# A nanobody against a large polyvalent protein-associated domain

The target was a bacterial large polyvalent protein-associated domain-containing protein, possibly represented here by a single domain.

Target sequence: MDDILNKDERFRYMLLDRMRTDCEYYLGNGGRNARELWAGDEQLQIEYMVALYNSFDEDSKPQWLTLDEIYEFKELMCDNSYK

The starting nanobody was: QVQLQESGGGLVQAGGSLTLSCAVSGLNIRIIRMGWFRQAPGKEREFVAAINGVRDRTYYTDSVKGRFTISRDNAKNTVFLQMNSLKPEDTAVYYCAAASYRLRYPGIELSEVQYWGQGTQVTVSS

This is the structural model for those sequences.
């Protein structure tokens, strides 16, 4: 965790965007396969995404992802009622 | 196997209302995008409305905004289209559609549809 949070801003944007794309694929045509997630695990994926999102100052938050949308991924990926 | 079964179509006078239903089997509608398309004679099938994700985000084509409401009942695995203030130009075969999850994309593109219903006729007389 701390290694990725210490990377520069460009790296953290690119990683968060990759993880967003992985979640969409996992939920869409990826068959809910955790191997498609950067973190390899649904809970851990969300933990990294929240940490990355919160690592940006308020005026530097990505415009292509909100915290509510990360929690949408959490609900769909981690709640057993959706499995 | 996935099945989408529409019902509720019919003949109605201009200004009237109808509710369409789409009963879904073989898919959990909580996970995927669900929507309605329509096709008038001699025209291409066009998007009408969609409901996406657990947040029930909705999107409507401009010509139906304020008149049509898409909703779902997750316990019945059923999607609804409430159509109010109907106009003759709403006359079409209405198709229920299912597409895979996307975080954003407020509607459903025709090429994204994985499953179609058989359609239900709506006829609005003047």
């Amino acid at each position: 965790m701390d290694d990725i949070l210490n990377k520069d801003e460009r790296f953290r944007y690119m990683l968060l965007d990759r993880m967003r794309t992985d979640c969409e694929y996992y939920l869409g045509n990826g068959g809910r396969n955790a191997r498609e997630l950067w973190a390899g695990d649904e809970q851990l994926q969300i933990e990294y995404m929240v940490a990355l999102y919160n690592s940006f100052d308020e005026d530097s938050k990505p415009q292509w992802l909100t915290l509510d949308e990360i929690y949408e991924f959490k609900e769909l990926m981690c709640d057993n009622s959706y499995k | 196997q996935v099945q989408l079964q529409e019902s509720g179509g019919g003949l109605v006078q201009a200004g009237g209302s109808l509710t369409l239903s789409c009963a879904v089997s073989g898919l959990n509608i909580r996970i995927i995008r669900m929507g309605w398309f329509r096709q008038a004679p001699g025209k291409e099938r066009e998007f009408v409305a969609a409901i996406n994700g657990v947040r029930d985000r909705t999107y409507y084509t401009d010509s139906v905004k304020g008149r049509f409401t898409i909703s779902r009942d997750n316990a019945k695995n059923t999607v609804f289209l409430q159509m109010n203030s109907l106009k003759p130009e709403d006359t079409a075969v209405y198709y229920c559609a299912a597409a895979s999850y996307r975080l954003r994309y407020p509607g459903i593109e025709l090429s994204e549809v994985q499953y179609w219903g058989q359609g239900t006729q709506v006829t609005v007389s003047s």

The site was largely helical, mixing acidic target residues (Glu24, Asp68, Glu69, Glu72, Glu75) with hydrophobic ones (Leu27, Phe73, Leu76), bordered by loops carrying Asn29, Trp64 and Tyr82. All structures and binding outcomes were computed predictions, and none was measured in an assay. Each round edited the nanobody and was compared with the working design, the best so far. Numbering is sequential along each chain, not an antibody scheme.

## The three loops at the interface

Round 1 tried p.Arg30Tyr + p.Val54Thr + p.Leu103Phe, and predicted affinity was far lower. The original residues had met target Tyr82 from CDR1, Glu75, Leu76 and Tyr82 from CDR2, and Glu24, Glu69 and Phe73 from CDR3. No reliable complex emerged to show which edit was responsible.

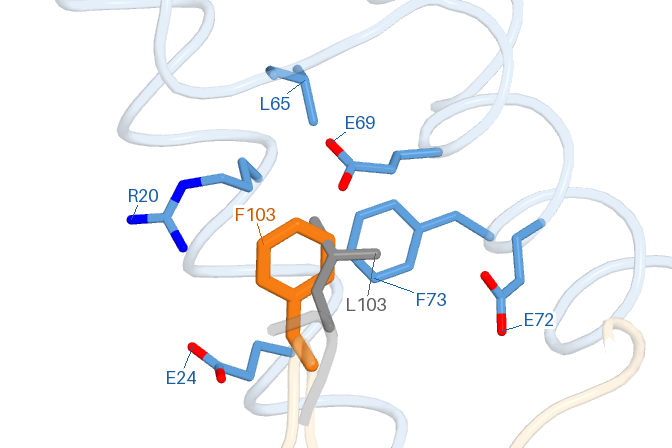
Edit p.Leu103Phe beside target Glu24, Glu69 and Phe73, with the old side chain gray, the new one orange and target residues blue. Only one of the repeated predictions is pictured each time, with dashes for its possible hydrogen bonds; some don't hold up in repeat predictions, and the text doesn't count them.

In round 2, p.Val54Thr alone was predicted to impair binding. Threonine, valine's polar counterpart, still packed against target Leu76 and Tyr82 and added hydrogen bonds with Glu75 and, through backbone, Glu72. These contacts did not explain the decline.

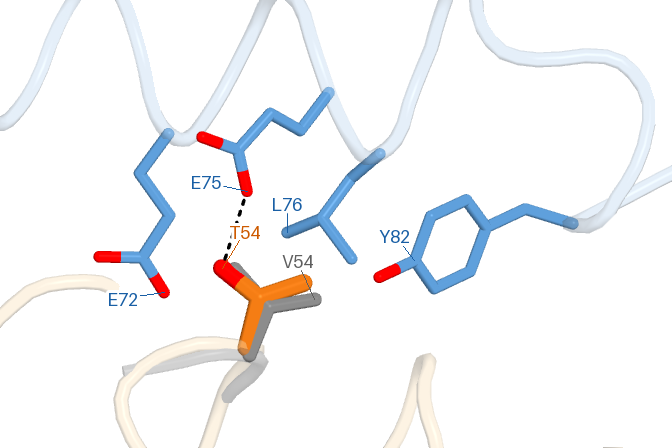
Edit p.Val54Thr beside target Glu72, Glu75, Leu76 and Tyr82.

Round 3 isolated p.Arg30Tyr, which was expected to hurt. Tyrosine kept arginine's packing against target Tyr82 but not its hydrogen bond, and binder Val54 also left that ring. Those losses may have mattered in this background.

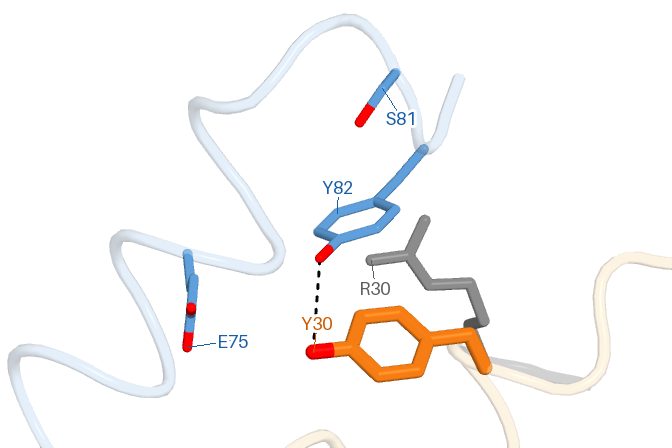
Edit p.Arg30Tyr near target Ser81 and Tyr82.

## CDR3 and the helical face

With p.Ser100Gly + p.Arg102Asn + p.Gln114Asn, round 4 came out far behind in the prediction. Binder Ser100 had rested on target Gly28, Arg102 had grazed Glu24, and Gln114 had hydrogen-bonded to Asn29. The variant could not be placed confidently; glycine may have loosened CDR3, but no edit was isolated.

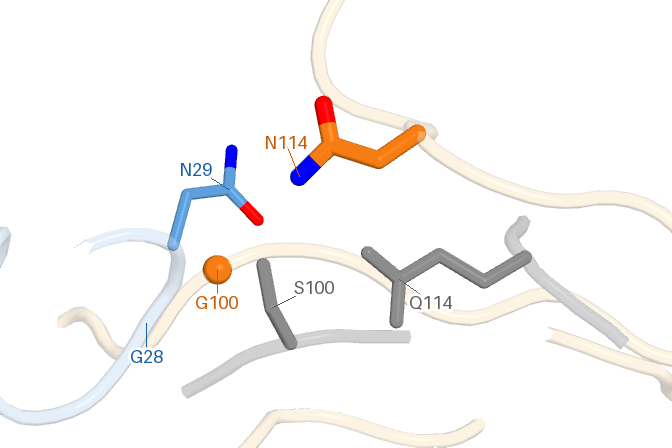
Edits p.Ser100Gly and p.Gln114Asn near target Gly28 and Asn29.

Round 5 introduced p.Tyr101Gln and was expected to give a much weaker binder. The tyrosine had covered target Leu27, Phe73 and Leu76 and hydrogen-bonded to Glu72. No dependable binding mode remained, suggesting that a flexible amide could not replace a ring on this hydrophobic patch.

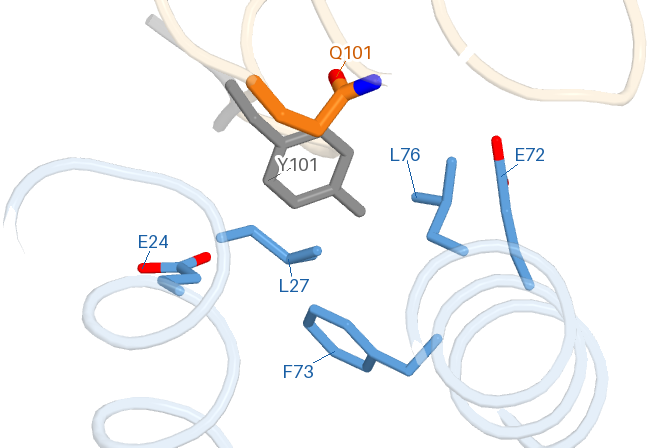
Edit p.Tyr101Gln among target Leu27, Glu72, Phe73 and Leu76.

For p.Asn28His + p.Arg102Lys + p.Leu103Ile in round 6, predicted affinity was lower. Binder residue 28 went from brushing target Ser81 to packing on Tyr82, while residue 102 remained marginal. Ile103 reached target Arg20 and Glu72 but stopped packing against Glu24. Binder Tyr101 also lost target Phe73, and Val54 lost Tyr82, which perhaps outweighed the gains.

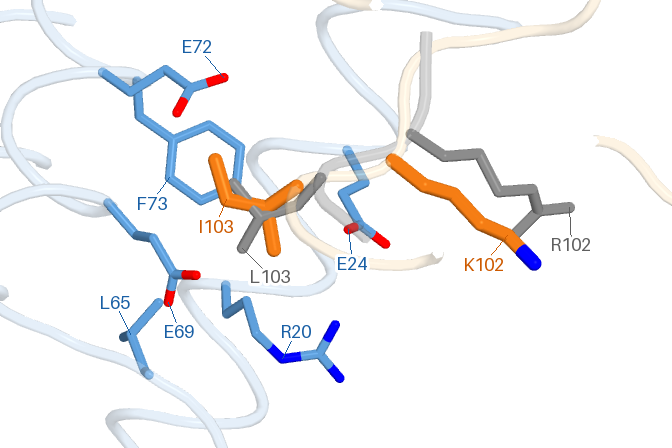
Edits p.Leu103Ile and p.Arg102Lys near target Arg20, Glu24 and Phe73.

Round 7 combined p.Arg55Lys + p.Ser100His + p.Tyr101Leu and was predicted to impair binding severely. Binder Arg55 had formed salt bridges with target Asp68 and Glu75, and lysine kept the charge without the forked guanidinium group. The arrangement became uncertain, and losing the Tyr101 ring or crowding target Gly28 with histidine were also plausible causes.

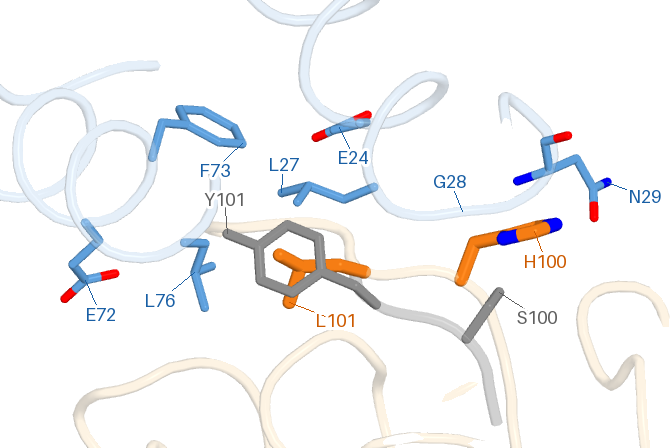
Edits p.Tyr101Leu and p.Ser100His near target Leu27, Gly28 and Phe73.

In round 8, p.Asn52Met + p.Val54Thr + p.Leu103Phe came out ahead in the prediction and replaced the starting nanobody as the working design. Phe103 retained leucine's contacts and reached target Arg20 and Leu65, plausibly filling the space better. Thr54 hydrogen-bonded to target Glu72 and Glu75 but gave up valine's Tyr82 contact. Binder Tyr101 traded its bond to target Glu72 for packing on Glu24, and Gln114 released Asn29. Residue 52 made no steady contact before or after, yet an indirect role could not be excluded, since the other two edits had also featured in round 1.

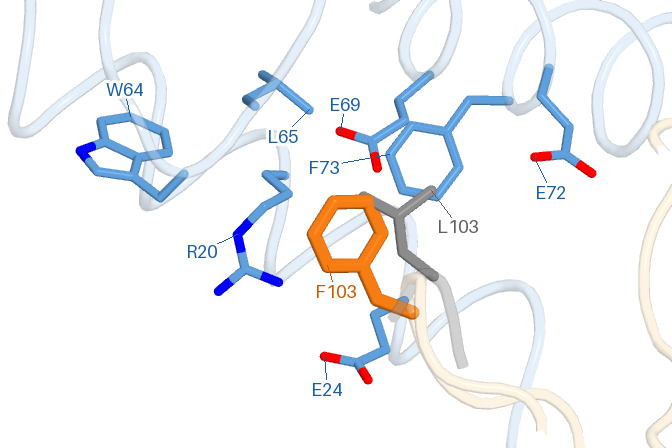
Edit p.Leu103Phe among target Arg20, Glu24, Leu65 and Phe73.

## The rim of the site

Round 9 tested p.Arg30His + p.Arg55Pro + p.Arg104Tyr, and predicted affinity fell sharply. Besides altering the contact with target Tyr82, it removed the salt bridges from binder Arg55 to target Asp68 and Glu75 and from Arg104 to Glu69. Lost charge complementarity may explain why no credible complex formed.

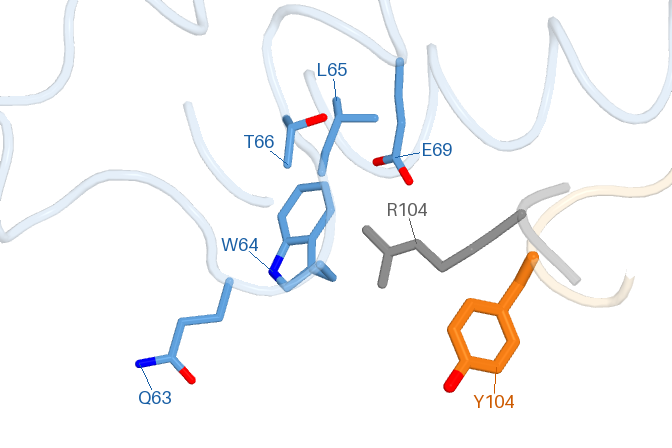
Edit p.Arg104Tyr beside target Trp64 and Glu69.

Round 10 introduced p.Ser100Pro, which was expected to help and joined the working design. Serine had by then only skimmed target Asn29, whereas proline packed against both Gly28 and Asn29. Its compact ring probably suited this spot and may have stiffened CDR3. Binder Arg30 meanwhile moved its hydrogen bond from target Tyr82 to the Ser81 backbone.

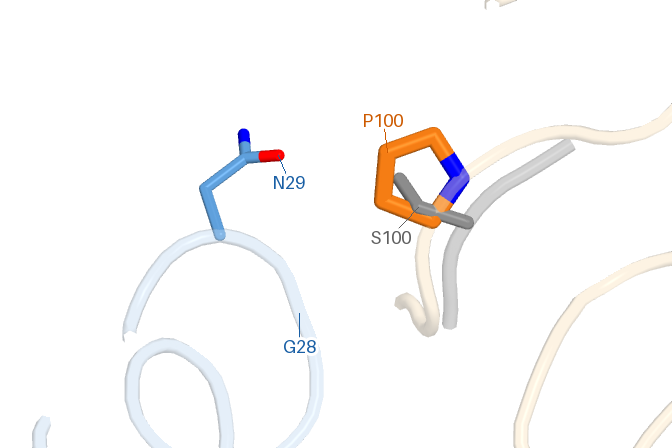
Edit p.Ser100Pro beside target Gly28 and Asn29.

With p.Ile31Pro + p.Arg102Gln + p.Phe103Leu, round 11 was expected to yield a far weaker binder, and its placement was unresolved. Binder Ile31 had packed on target Tyr82, and Arg102 had hardly met Glu24. Proline might have distorted CDR1, while leucine gave up the ring that reached target Arg20 and Leu65.

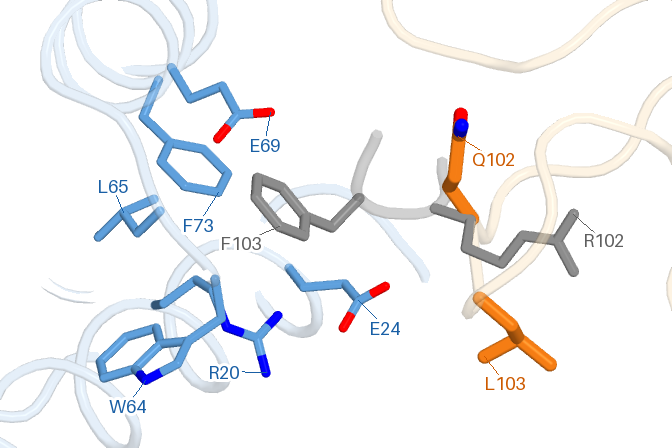
Edits p.Phe103Leu and p.Arg102Gln, overlaid on the earlier design's pose, near target Arg20, Glu24 and Leu65.

In round 12, p.Ile31Thr left predicted affinity essentially unchanged and was not retained. Threonine packed on target Tyr82 as isoleucine had, suggesting that a smaller branched residue sufficed. The hydrogen bond from binder Arg30 returned to target Tyr82.

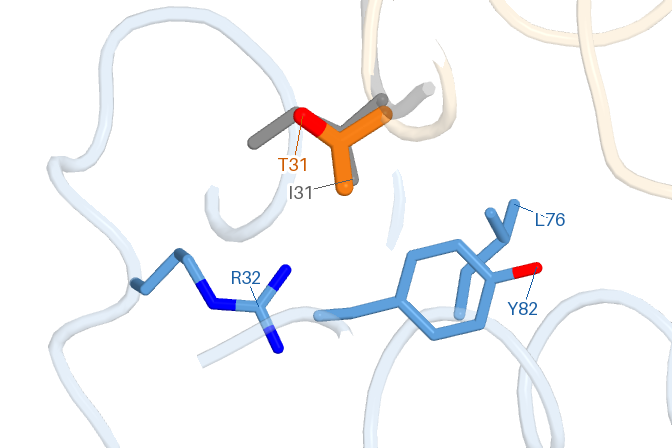
Edit p.Ile31Thr near target Leu76 and Tyr82.

Round 13 examined p.Arg104Val, which finished far behind in the prediction. Arginine had paired with target Glu69 and hydrogen-bonded to the Trp64 backbone. Valine's side chain could do neither, a likely reason that no convincing complex was found.

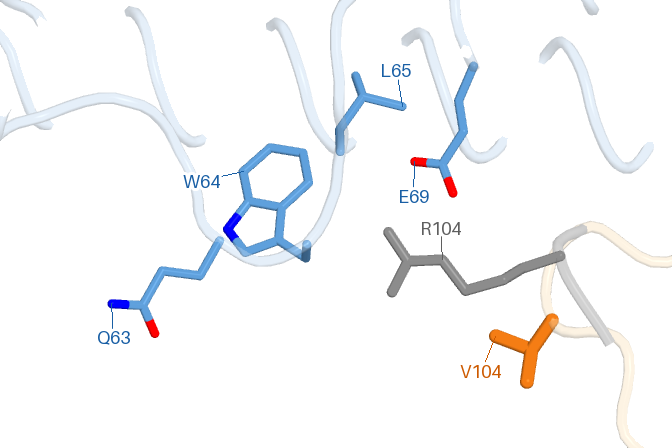
Edit p.Arg104Val near target Trp64 and Glu69.

In round 14, p.Arg104Leu was predicted to impair binding greatly. Leucine packed against target Glu69 but lost both polar interactions. New backbone hydrogen bonds, linking binder Asn28 to target Ser81 and binder Arg55 to target Asp68 and Glu72, apparently did not compensate.

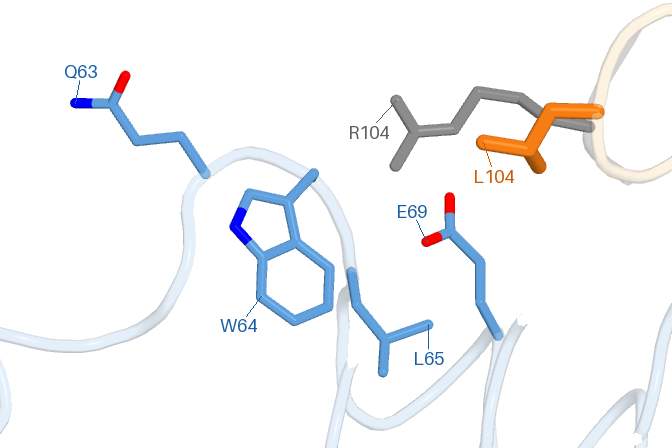
Edit p.Arg104Leu near target Trp64 and Glu69.

## The acidic helix and Tyr82

Round 15 made p.Arg30Ser + p.Thr54Val + p.Arg55Asp, and predicted affinity was much lower, with no trustworthy placement. Serine shortened the reach toward target Ser81 and Tyr82, and valine removed the hydroxyl near Glu72 and Glu75. Aspartate put negative charge where arginine had paired with target Asp68 and Glu75, making repulsion a plausible contributor.

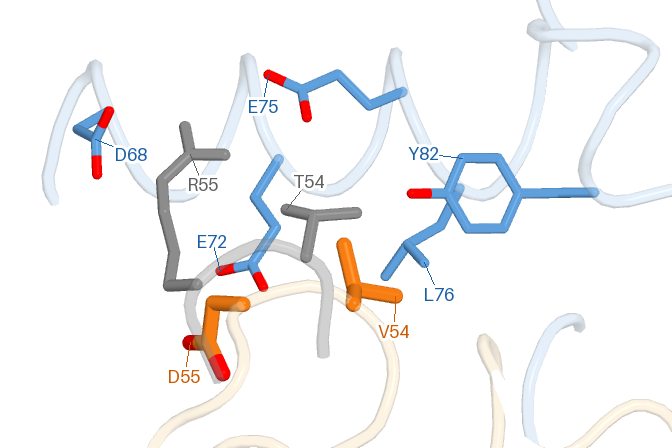
Edits p.Thr54Val and p.Arg55Asp, overlaid on the earlier design's pose, near target Asp68, Glu72 and Glu75.

In round 16, p.Arg30Tyr + p.Ile31Thr + p.Ile32Ser was predicted to improve binding and became the working design. Tyr30 lost arginine's bond to target Ser81 but stayed on Tyr82, now joined by binder Asn28, while Thr31 touched both Tyr82 and Leu76. Binder Thr54 shed a bond to target Glu72 and packed on Glu75. Residue 32 still lacked steady contact. Given rounds 3 and 12, the gain may have depended on Ser32, the combination or the earlier edits.

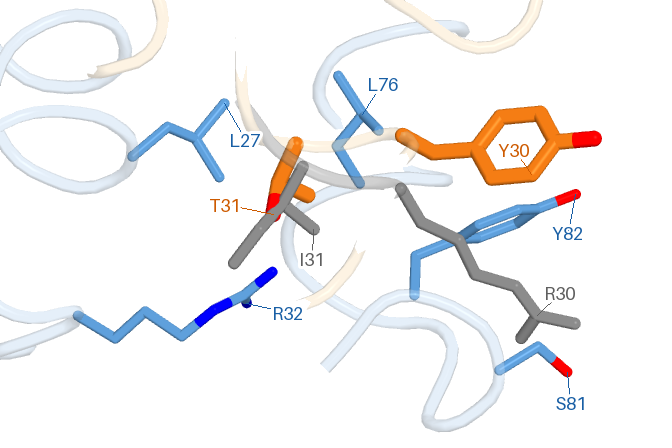
Edits p.Ile31Thr and p.Arg30Tyr near target Leu76, Ser81 and Tyr82.

Round 17 tried p.Thr54Lys + p.Tyr101Asp + p.Arg104Lys, which was expected to hurt badly and gave no well-defined complex. Long lysine replaced the threonine fitted against target Glu75 and Leu76, aspartate brought charge to the Leu27 and Phe73 patch, and lysine replaced the arginine linking Glu69 and Trp64. Their effects could not be separated.

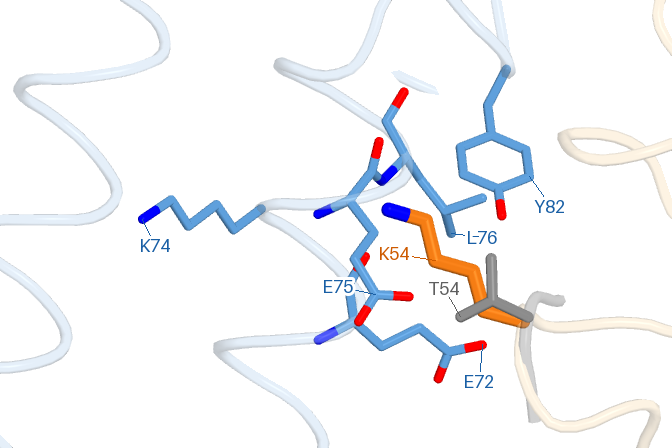
Edit p.Thr54Lys, overlaid on the earlier design's pose, near target Glu72, Glu75 and Leu76.

## What the target wants from a binder

The best design came from round 16, carrying p.Arg30Tyr + p.Ile31Thr + p.Ile32Ser + p.Asn52Met + p.Val54Thr + p.Ser100Pro + p.Leu103Phe. Its interface was confidently modelled and its predicted affinity was far higher than at the start.

Final sequence: QVQLQESGGGLVQAGGSLTLSCAVSGLNIYTSRMGWFRQAPGKEREFVAAIMGTRDRTYYTDSVKGRFTISRDNAKNTVFLQMNSLKPEDTAVYYCAAAPYRFRYPGIELSEVQYWGQGTQVTVSS

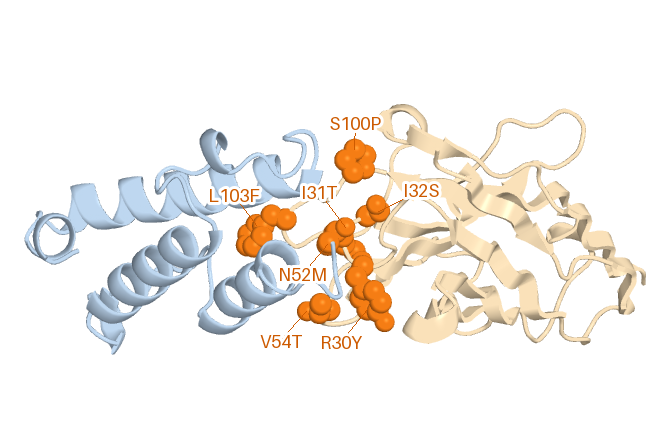
The final complex, with the target pale blue, the binder pale orange and side chains differing from the start as orange spheres.

The predictions favored an aromatic center: binder Tyr101 over target Leu27, Phe73 and Leu76, and Phe103 against Arg20, Glu24, Leu65, Glu69 and Phe73, with compact Pro100 at Gly28 and Asn29. Around it they favored arginines facing acids, namely binder Arg104 at target Glu69, Arg55 at Asp68 and Glu75, and the never-edited Arg57 at Glu72. Single edits best supported Pro100, Tyr101 and Arg104.

Near target Leu76 and Tyr82, the predictions favored binder Tyr30, Thr31 and Thr54 only alongside other edits, including the non-contacting Ser32 and Met52, so these are best kept together. They argued against replacing the ring at binder position 101 with a polar chain, putting aliphatic residues at 104 and, less directly, removing or reversing the charge at 55.